Researcher: The target is an HTH arsR-type domain-containing protein from Actinomycetes.

Target sequence: MEGVDAVFKAISDPTRRILVEELADRDGQTLFELCVRLISRHGLDVSRQAVAKHLDVLERAGLVEVRREGRYRLHTLDRAPLRAAWDEWFRPLVQPGDPSEE

Starting minibinder sequence: SEARREEIIRIIRGGIAALSYYERNNNFKFEPEVRQRLERVLALVERGEPVDPRELSATVALGRFLIKEVEDMKRAQ

Predicted structure:
């Protein structure tokens, strides 16, 4: 449950939830591209610095991986912590007594 | 007001120019919807036609962001 707590803390912020959704929609985005998506698609008034801090939080929680491709730093979603949160916390509450999910 | 309307037009036009500059100088293409929003809202404001306030606010914010980022990029050159 310790890893699940990190996920809940990381996605407690609405902007960070939107960032996760945007990376799920299109993987491998730069900081600038994510900022444009937040502003244009979600109407958020964000600075590059603020979004970078959000991405740092997501990275420390294991939800975002950063890779270099040439001069670009690309952010990708790591779904494993989300799957773990589903298996360890959500599924037992939603589907109690389902042994096939263990 | 007319002054506010002129400022909005300047910001959106500047945003479109900044978007084009960024895409050319970084060999990168944003999804078409980004440019389409800027152009559509600009046309409405130029004609004096109503724009959904949330859409207008988001479009102006996008314009400001694009202008700022491209200005920063040019100063780094």
């Amino acid at each position: 449950m310790e890893g699940v707590d990190a996920v809940f803390k990381a996605i407690s912020d609405p902007t960070r939830r939107i960032l996760v959704e945007e990376l799920a929609d299109r993987d491998g985005q730069t900081l600038f591209e994510l900022c444009v998506r937040l502003i244009s698609r979600h109407g958020l008034d964000v600075s590059r610095q603020a979004v970078a801090k959000h991405l740092d939080v997501l990275e420390r929680a294991g939800l975002v991986e950063v890779r270099r491709e040439g001069r670009y730093r690309l952010h990708t979603l790591d779904r494993a912590p989300l799957r773990a949160a589903w298996d360890e916390w959500f599924r037992p509450l939603v589907q109690p007594g389902d042994p096939s999910e263990e | 007001s007319e002054a506010r309307r002129e400022e909005i037009i300047r910001i959106i036009r500047g945003g479109i120019a900044a978007l084009s500059y960024y895409e050319r100088n970084n060999n990168f293409k944003f999804e078409p919807e980004v440019r389409q929003r800027l152009e559509r809202v600009l046309a409405l404001v130029e004609r004096g036609e109503p724009v959904d306030p949330r859409e207008l606010s988001a479009t102006v914010a996008l314009g400001r962001f694009l202008i700022k980022e491209v200005e920063d990029m040019k100063r780094a050159q």

Modeller: Every structure here is computed, and every binding outcome is inferred from those models rather than measured.

Researcher: The first design combines A58F and E69F in the binder's third helix. Ala58 grazes the target's Ile39 and Gly43, while Glu69 rests on target Phe32 and forms a salt bridge with Arg48. What happens?

Modeller: Predicted binding is reduced. Phe58 meets the target's Gly43, and Phe69 stays against Phe32. Binder Phe65 now reaches target Arg48, but the salt bridge is gone. That loss is a plausible cause, though this pair cannot separate the swaps.

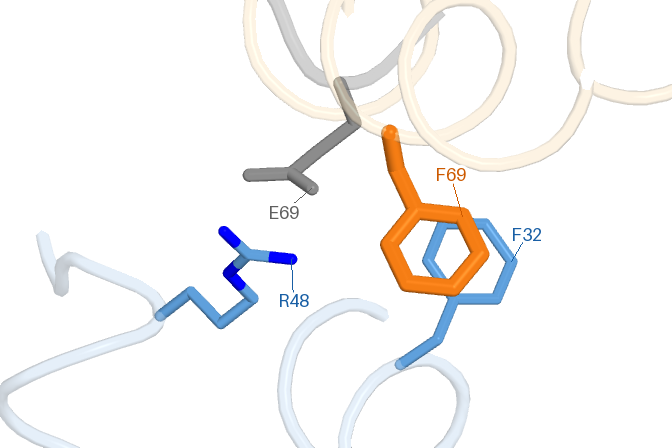
E69F beside target Phe32 and Arg48, with the old side chain gray, the new one orange and target residues blue. Throughout, dashed lines are the polar contacts of just the one model drawn; only those that persist from model to model count as bonds in the text.

Researcher: What about N25Y with F28N? Asn25, in the first helix, brushes target Arg71, and Phe28, in the following loop, lies against target Glu33.

Modeller: Predicted binding is essentially unchanged. Tyr25 finds no stable partner, and Asn28 only skims Glu33, suggesting that neither original contact contributes much.

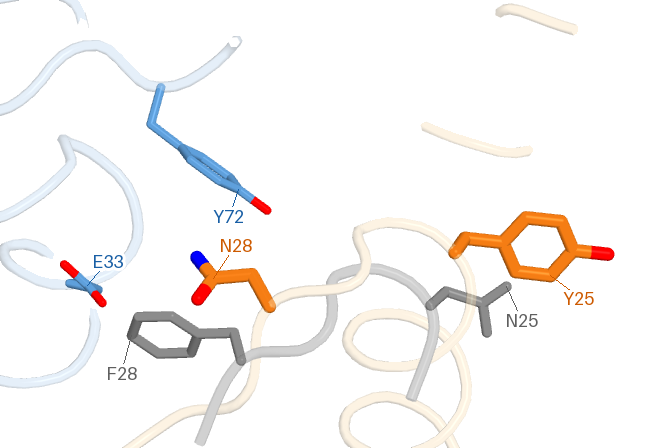
F28N and N25Y with target Glu33 and Tyr72.

Researcher: And N25A alone, trimming the side chain that brushes target Arg71?

Modeller: The design is predicted to bind about as tightly as before. Ala25 makes no lasting contact, while binder Asn26 settles against target Tyr72. The asparagine at 25 seems dispensable.

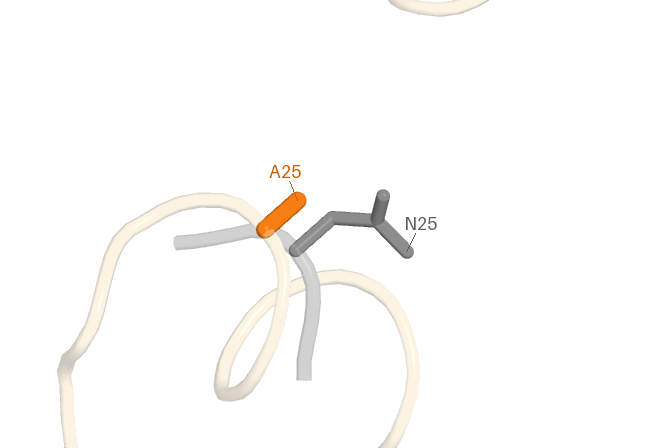
N25A, with no target residue near enough to draw.

Researcher: E69K reverses the charge of the glutamate touching target Phe32 and Arg48. How does it fare?

Modeller: It is predicted to weaken binding. Lys69 still leans on Phe32, but offers a positive charge where Arg48 had a negative partner. Both phenylalanine and lysine keep the packing and lose the salt bridge, so the acid probably matters.

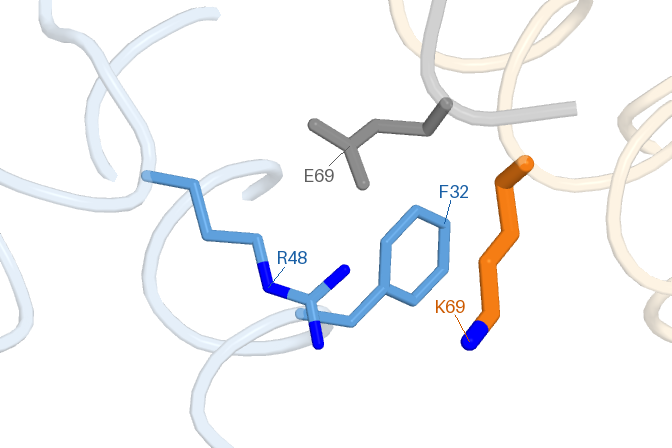
E69K with target Phe32 and Arg48.

Researcher: Next come N27Y and F65Q. Loop residue Asn27 has no regular partner, while Phe65, in the third helix, covers target Phe32, Cys35, Val36 and Ile39.

Modeller: This design is predicted to bind more weakly. Tyr27 also lacks a partner, and Gln65 makes only glancing contacts, although binder Ser57 gains a hydrogen bond to target Asp45. A polar amide probably covers this hydrophobic patch poorly, but its effect is not isolated.

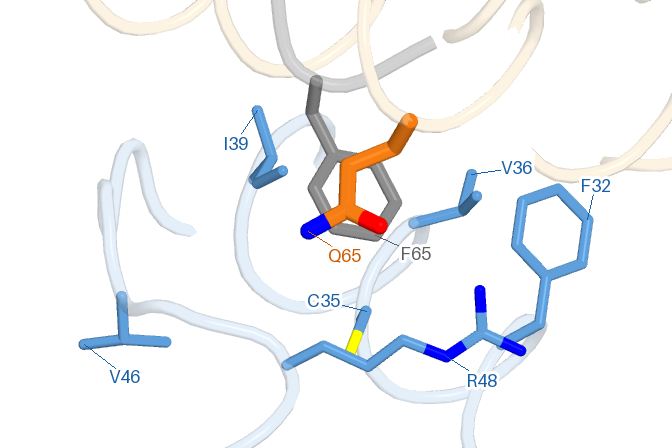
F65Q with target Phe32, Cys35, Val36, Ile39, Val46 and Arg48.

Researcher: What does N26M do? Asn26, in the first helix, makes a backbone hydrogen bond with target Tyr72.

Modeller: Predicted binding stays about level. Met26 lies against Tyr72, and that packing may compensate for the missing hydrogen bond.

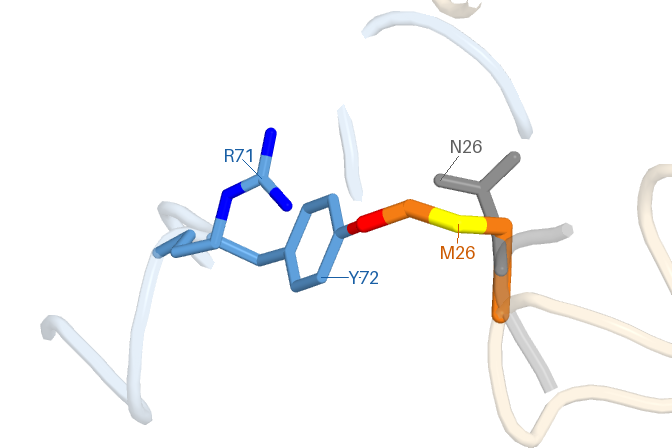
N26M with target Arg71 and Tyr72.

Researcher: And L62R? Leu62, in the third helix, sits against target Val36 and Ile39.

Modeller: Predicted binding is greatly reduced. The binder cannot be placed reliably, so there are no new contacts to interpret. A long, charged side chain is probably costly to bury against those nonpolar residues.

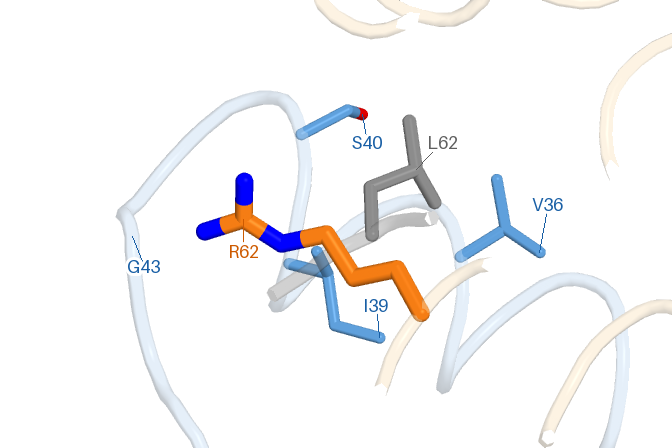
L62R with target Val36, Ile39, Ser40 and Gly43.

Researcher: Its neighbor Ala61 lightly touches target Ile39. What comes of A61K?

Modeller: It is predicted to strengthen binding greatly. Lys61 reaches a target loop, hydrogen bonding to the Gly43 backbone and lying along Asp45, while binder Phe65 loses contact with target Val36. The longer side chain likely engages surface that alanine cannot reach. This design replaces the starting one as the parent sequence.

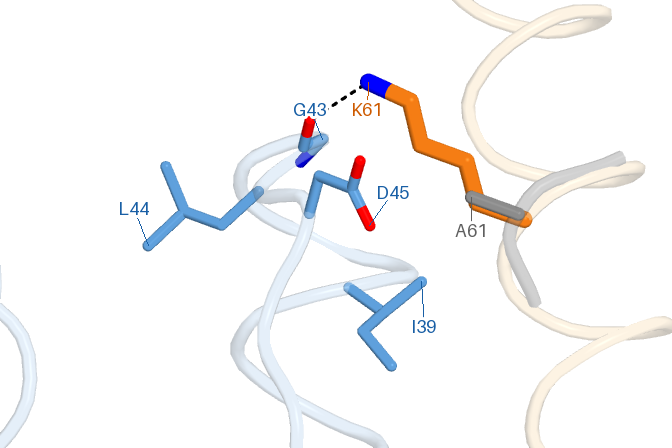
A61K with target Ile39, Gly43, Leu44 and Asp45.

Researcher: Now N25A is paired with F30M. Asn25 skims target Arg71, and loop residue Phe30 contacts target Phe32, Glu33 and Val36.

Modeller: Predicted binding is improved, and both swaps join the parent sequence. Ala25 has no stable contact, Met30 keeps the same partners, and binder Phe28 gains target Phe32. Since N25A alone made little difference earlier, F30M is the likelier cause. Flexible methionine may let the loop fit more closely.

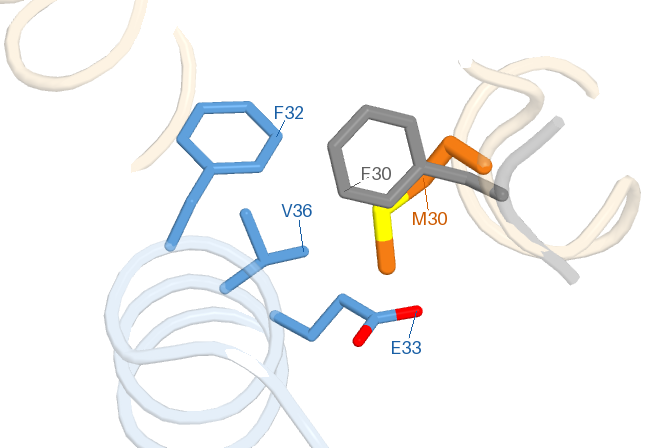
F30M with target Phe32, Glu33 and Val36.

Researcher: How about E31D with K61L? Glu31, in the binder's loop, forms salt bridges with target Arg26 and Arg37, and Lys61 engages target Gly43 and Asp45.

Modeller: Predicted binding is roughly unchanged, so the parent sequence stays. The shorter Asp31 hardly reaches the arginines, and Leu61 loses the hydrogen bond but remains against Asp45. This suggests that reach and packing matter more than charge at 61, although the swaps could offset each other.

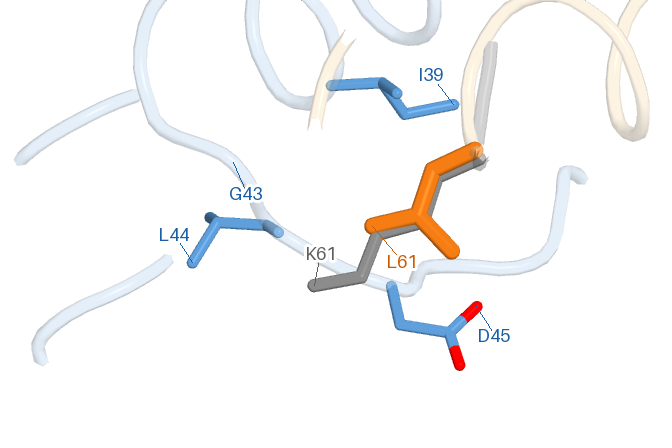
K61L with target Ile39, Gly43, Leu44 and Asp45.

Researcher: V34M and L62W enlarge residues in the second and third helices, both resting on target Val36. What follows?

Modeller: The design is predicted to bind much more weakly. Both keep Val36, with Met34 adding target Arg37 and Trp62 adding target Ser40, but binder Phe28 leaves target Phe32. The extra bulk may disturb the surrounding fit, and either swap could be responsible.

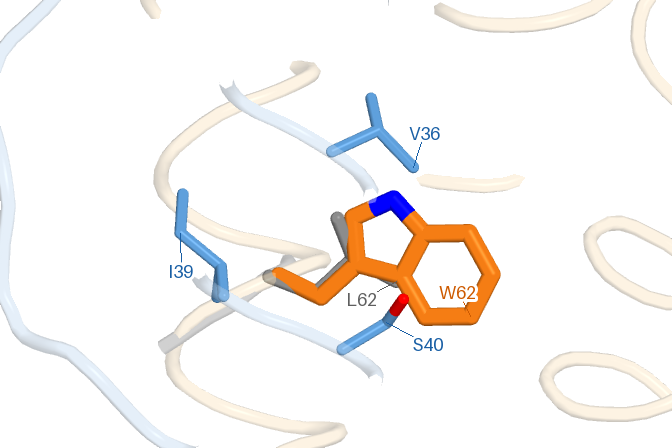
L62W with target Val36, Ile39 and Ser40.

Researcher: What about F65L alone? In the parent sequence, Phe65 touches target Phe32, Cys35 and Ile39.

Modeller: It is predicted to weaken binding sharply. Leu65 contacts target Phe32, Cys35 and Val36, but not Ile39, and the binder shifts. Its Asn26, Phe28 and Met30 lose their links to target Tyr72, Phe32 and Glu33, respectively. New contacts, including a salt bridge from binder Glu33 to target Arg41, do not compensate. Hydrophobicity alone seems insufficient, with the ring's size and shape likely holding the binder in position.

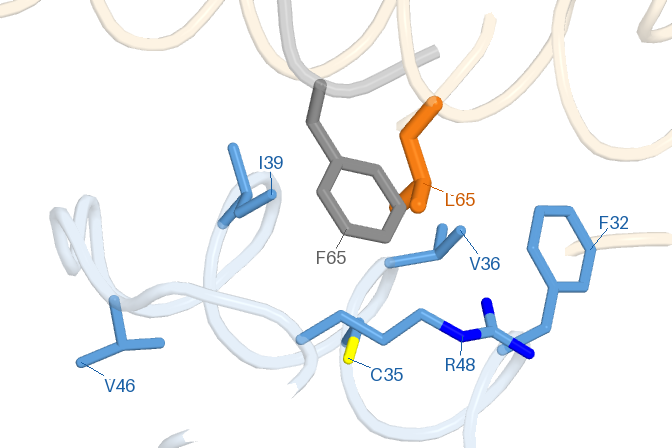
F65L with target Phe32, Cys35, Val36, Ile39, Val46 and Arg48.

Researcher: Take R37S with L62H. The binder's Arg37, in the second helix, hydrogen bonds to the backbone of target Ser40, and Leu62 meets target Val36.

Modeller: Predicted binding is strongly reduced. Ser37 has no consistent partner, His62 touches Val36 and Ser40, and binder Phe28 gains target Tyr72 while Glu69 loses target Phe32. The cause could be the lost hydrogen bond, a polar ring replacing leucine, or both.

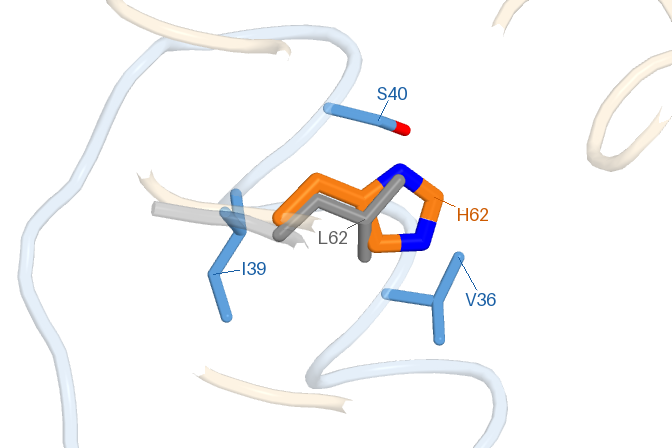
L62H with target Val36, Ile39 and Ser40.

Researcher: And Y22G with N26R, in the first helix? Tyr22 leans on target Phe32, and Asn26 has its backbone hydrogen bond with target Tyr72.

Modeller: Together they are predicted to weaken binding greatly. Binder Arg26 preserves that bond, but Gly22 loses Phe32, and binder Phe28 leaves target Glu33. Glycine removes aromatic packing and may loosen the helix, though a cost from arginine cannot be excluded.

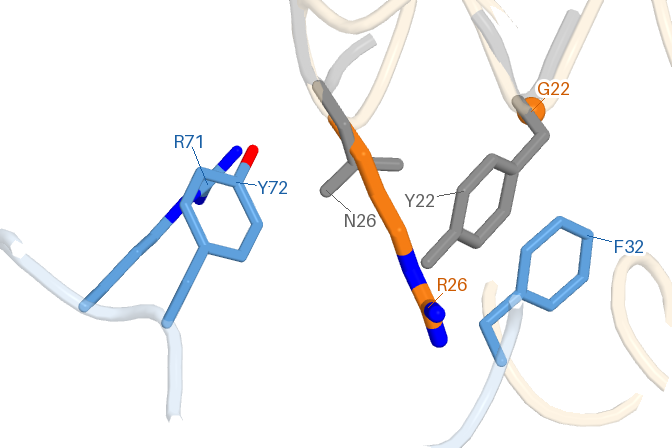
N26R and Y22G with target Phe32, Arg71 and Tyr72.

Researcher: What of R37T with F65V? Binder Arg37 bonds to the target's Ser40 backbone, and Phe65 spans target Phe32, Cys35 and Ile39.

Modeller: This design is predicted to bind far more weakly. Thr37 loses its partner, and Val65 retains only Phe32. Some contacts form elsewhere, but binder Asn26 loses its bond with target Tyr72, and Phe28 leaves target Phe32 and Glu33. Valine is probably too small, consistent with F65L, although R37T may contribute.

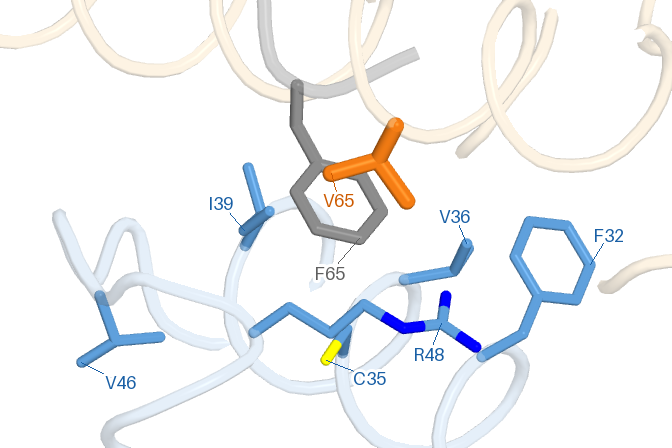
F65V with target Phe32, Cys35, Val36, Ile39, Val46 and Arg48.

Researcher: And A58F by itself? Ala58 makes faint contact with target Ile39, Ser40 and Gly43.

Modeller: Predicted binding is about the same, and the swap is not kept. Phe58 lies against target Arg41, His42 and Gly43, but binder Lys61 comes off target Asp45, so gain and loss may cancel. This also points toward E69F as the liability in the first design, although the parent sequence differs.

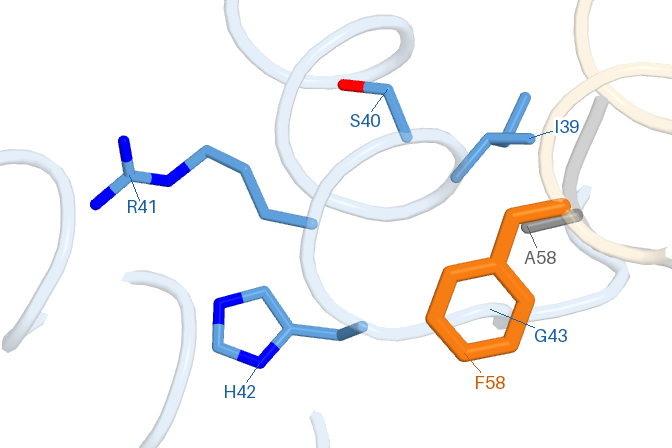
A58F with target Ile39, Ser40, Arg41, His42 and Gly43.

Researcher: Which design ranks highest overall?

Modeller: The one carrying N25A, F30M and A61K, which is predicted to bind far more tightly than the start.

Final sequence: SEARREEIIRIIRGGIAALSYYERANNFKMEPEVRQRLERVLALVERGEPVDPRELSATVKLGRFLIKEVEDMKRAQ

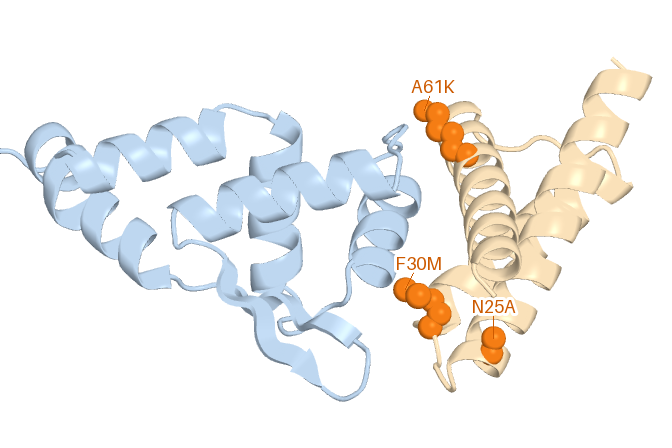
The whole final complex, with the target pale blue, the binder pale orange and side chains that differ from the start as orange spheres.

Researcher: So what does this target want from a binder?

Modeller: The predictions favor closely fitted nonpolar side chains over the target's Phe32, Cys35, Val36 and Ile39. On the binder, that means phenylalanine at 65, leucine at 62, and probably methionine at 30 and an aromatic ring at 22. Around this core, they favor an acid at 69 facing target Arg48 and a side chain at 61 long enough to reach target Asp45. Binder Arg37 may help through its hydrogen bond, though it is never changed alone. Binder positions 25, 26, 28 and 58 appear more tolerant.

The predictions argue against smaller side chains at 65, a positive charge at 62 and losing the acid at 69. Paired swaps also caution against bulky or polar rings at 62 and glycine at 22.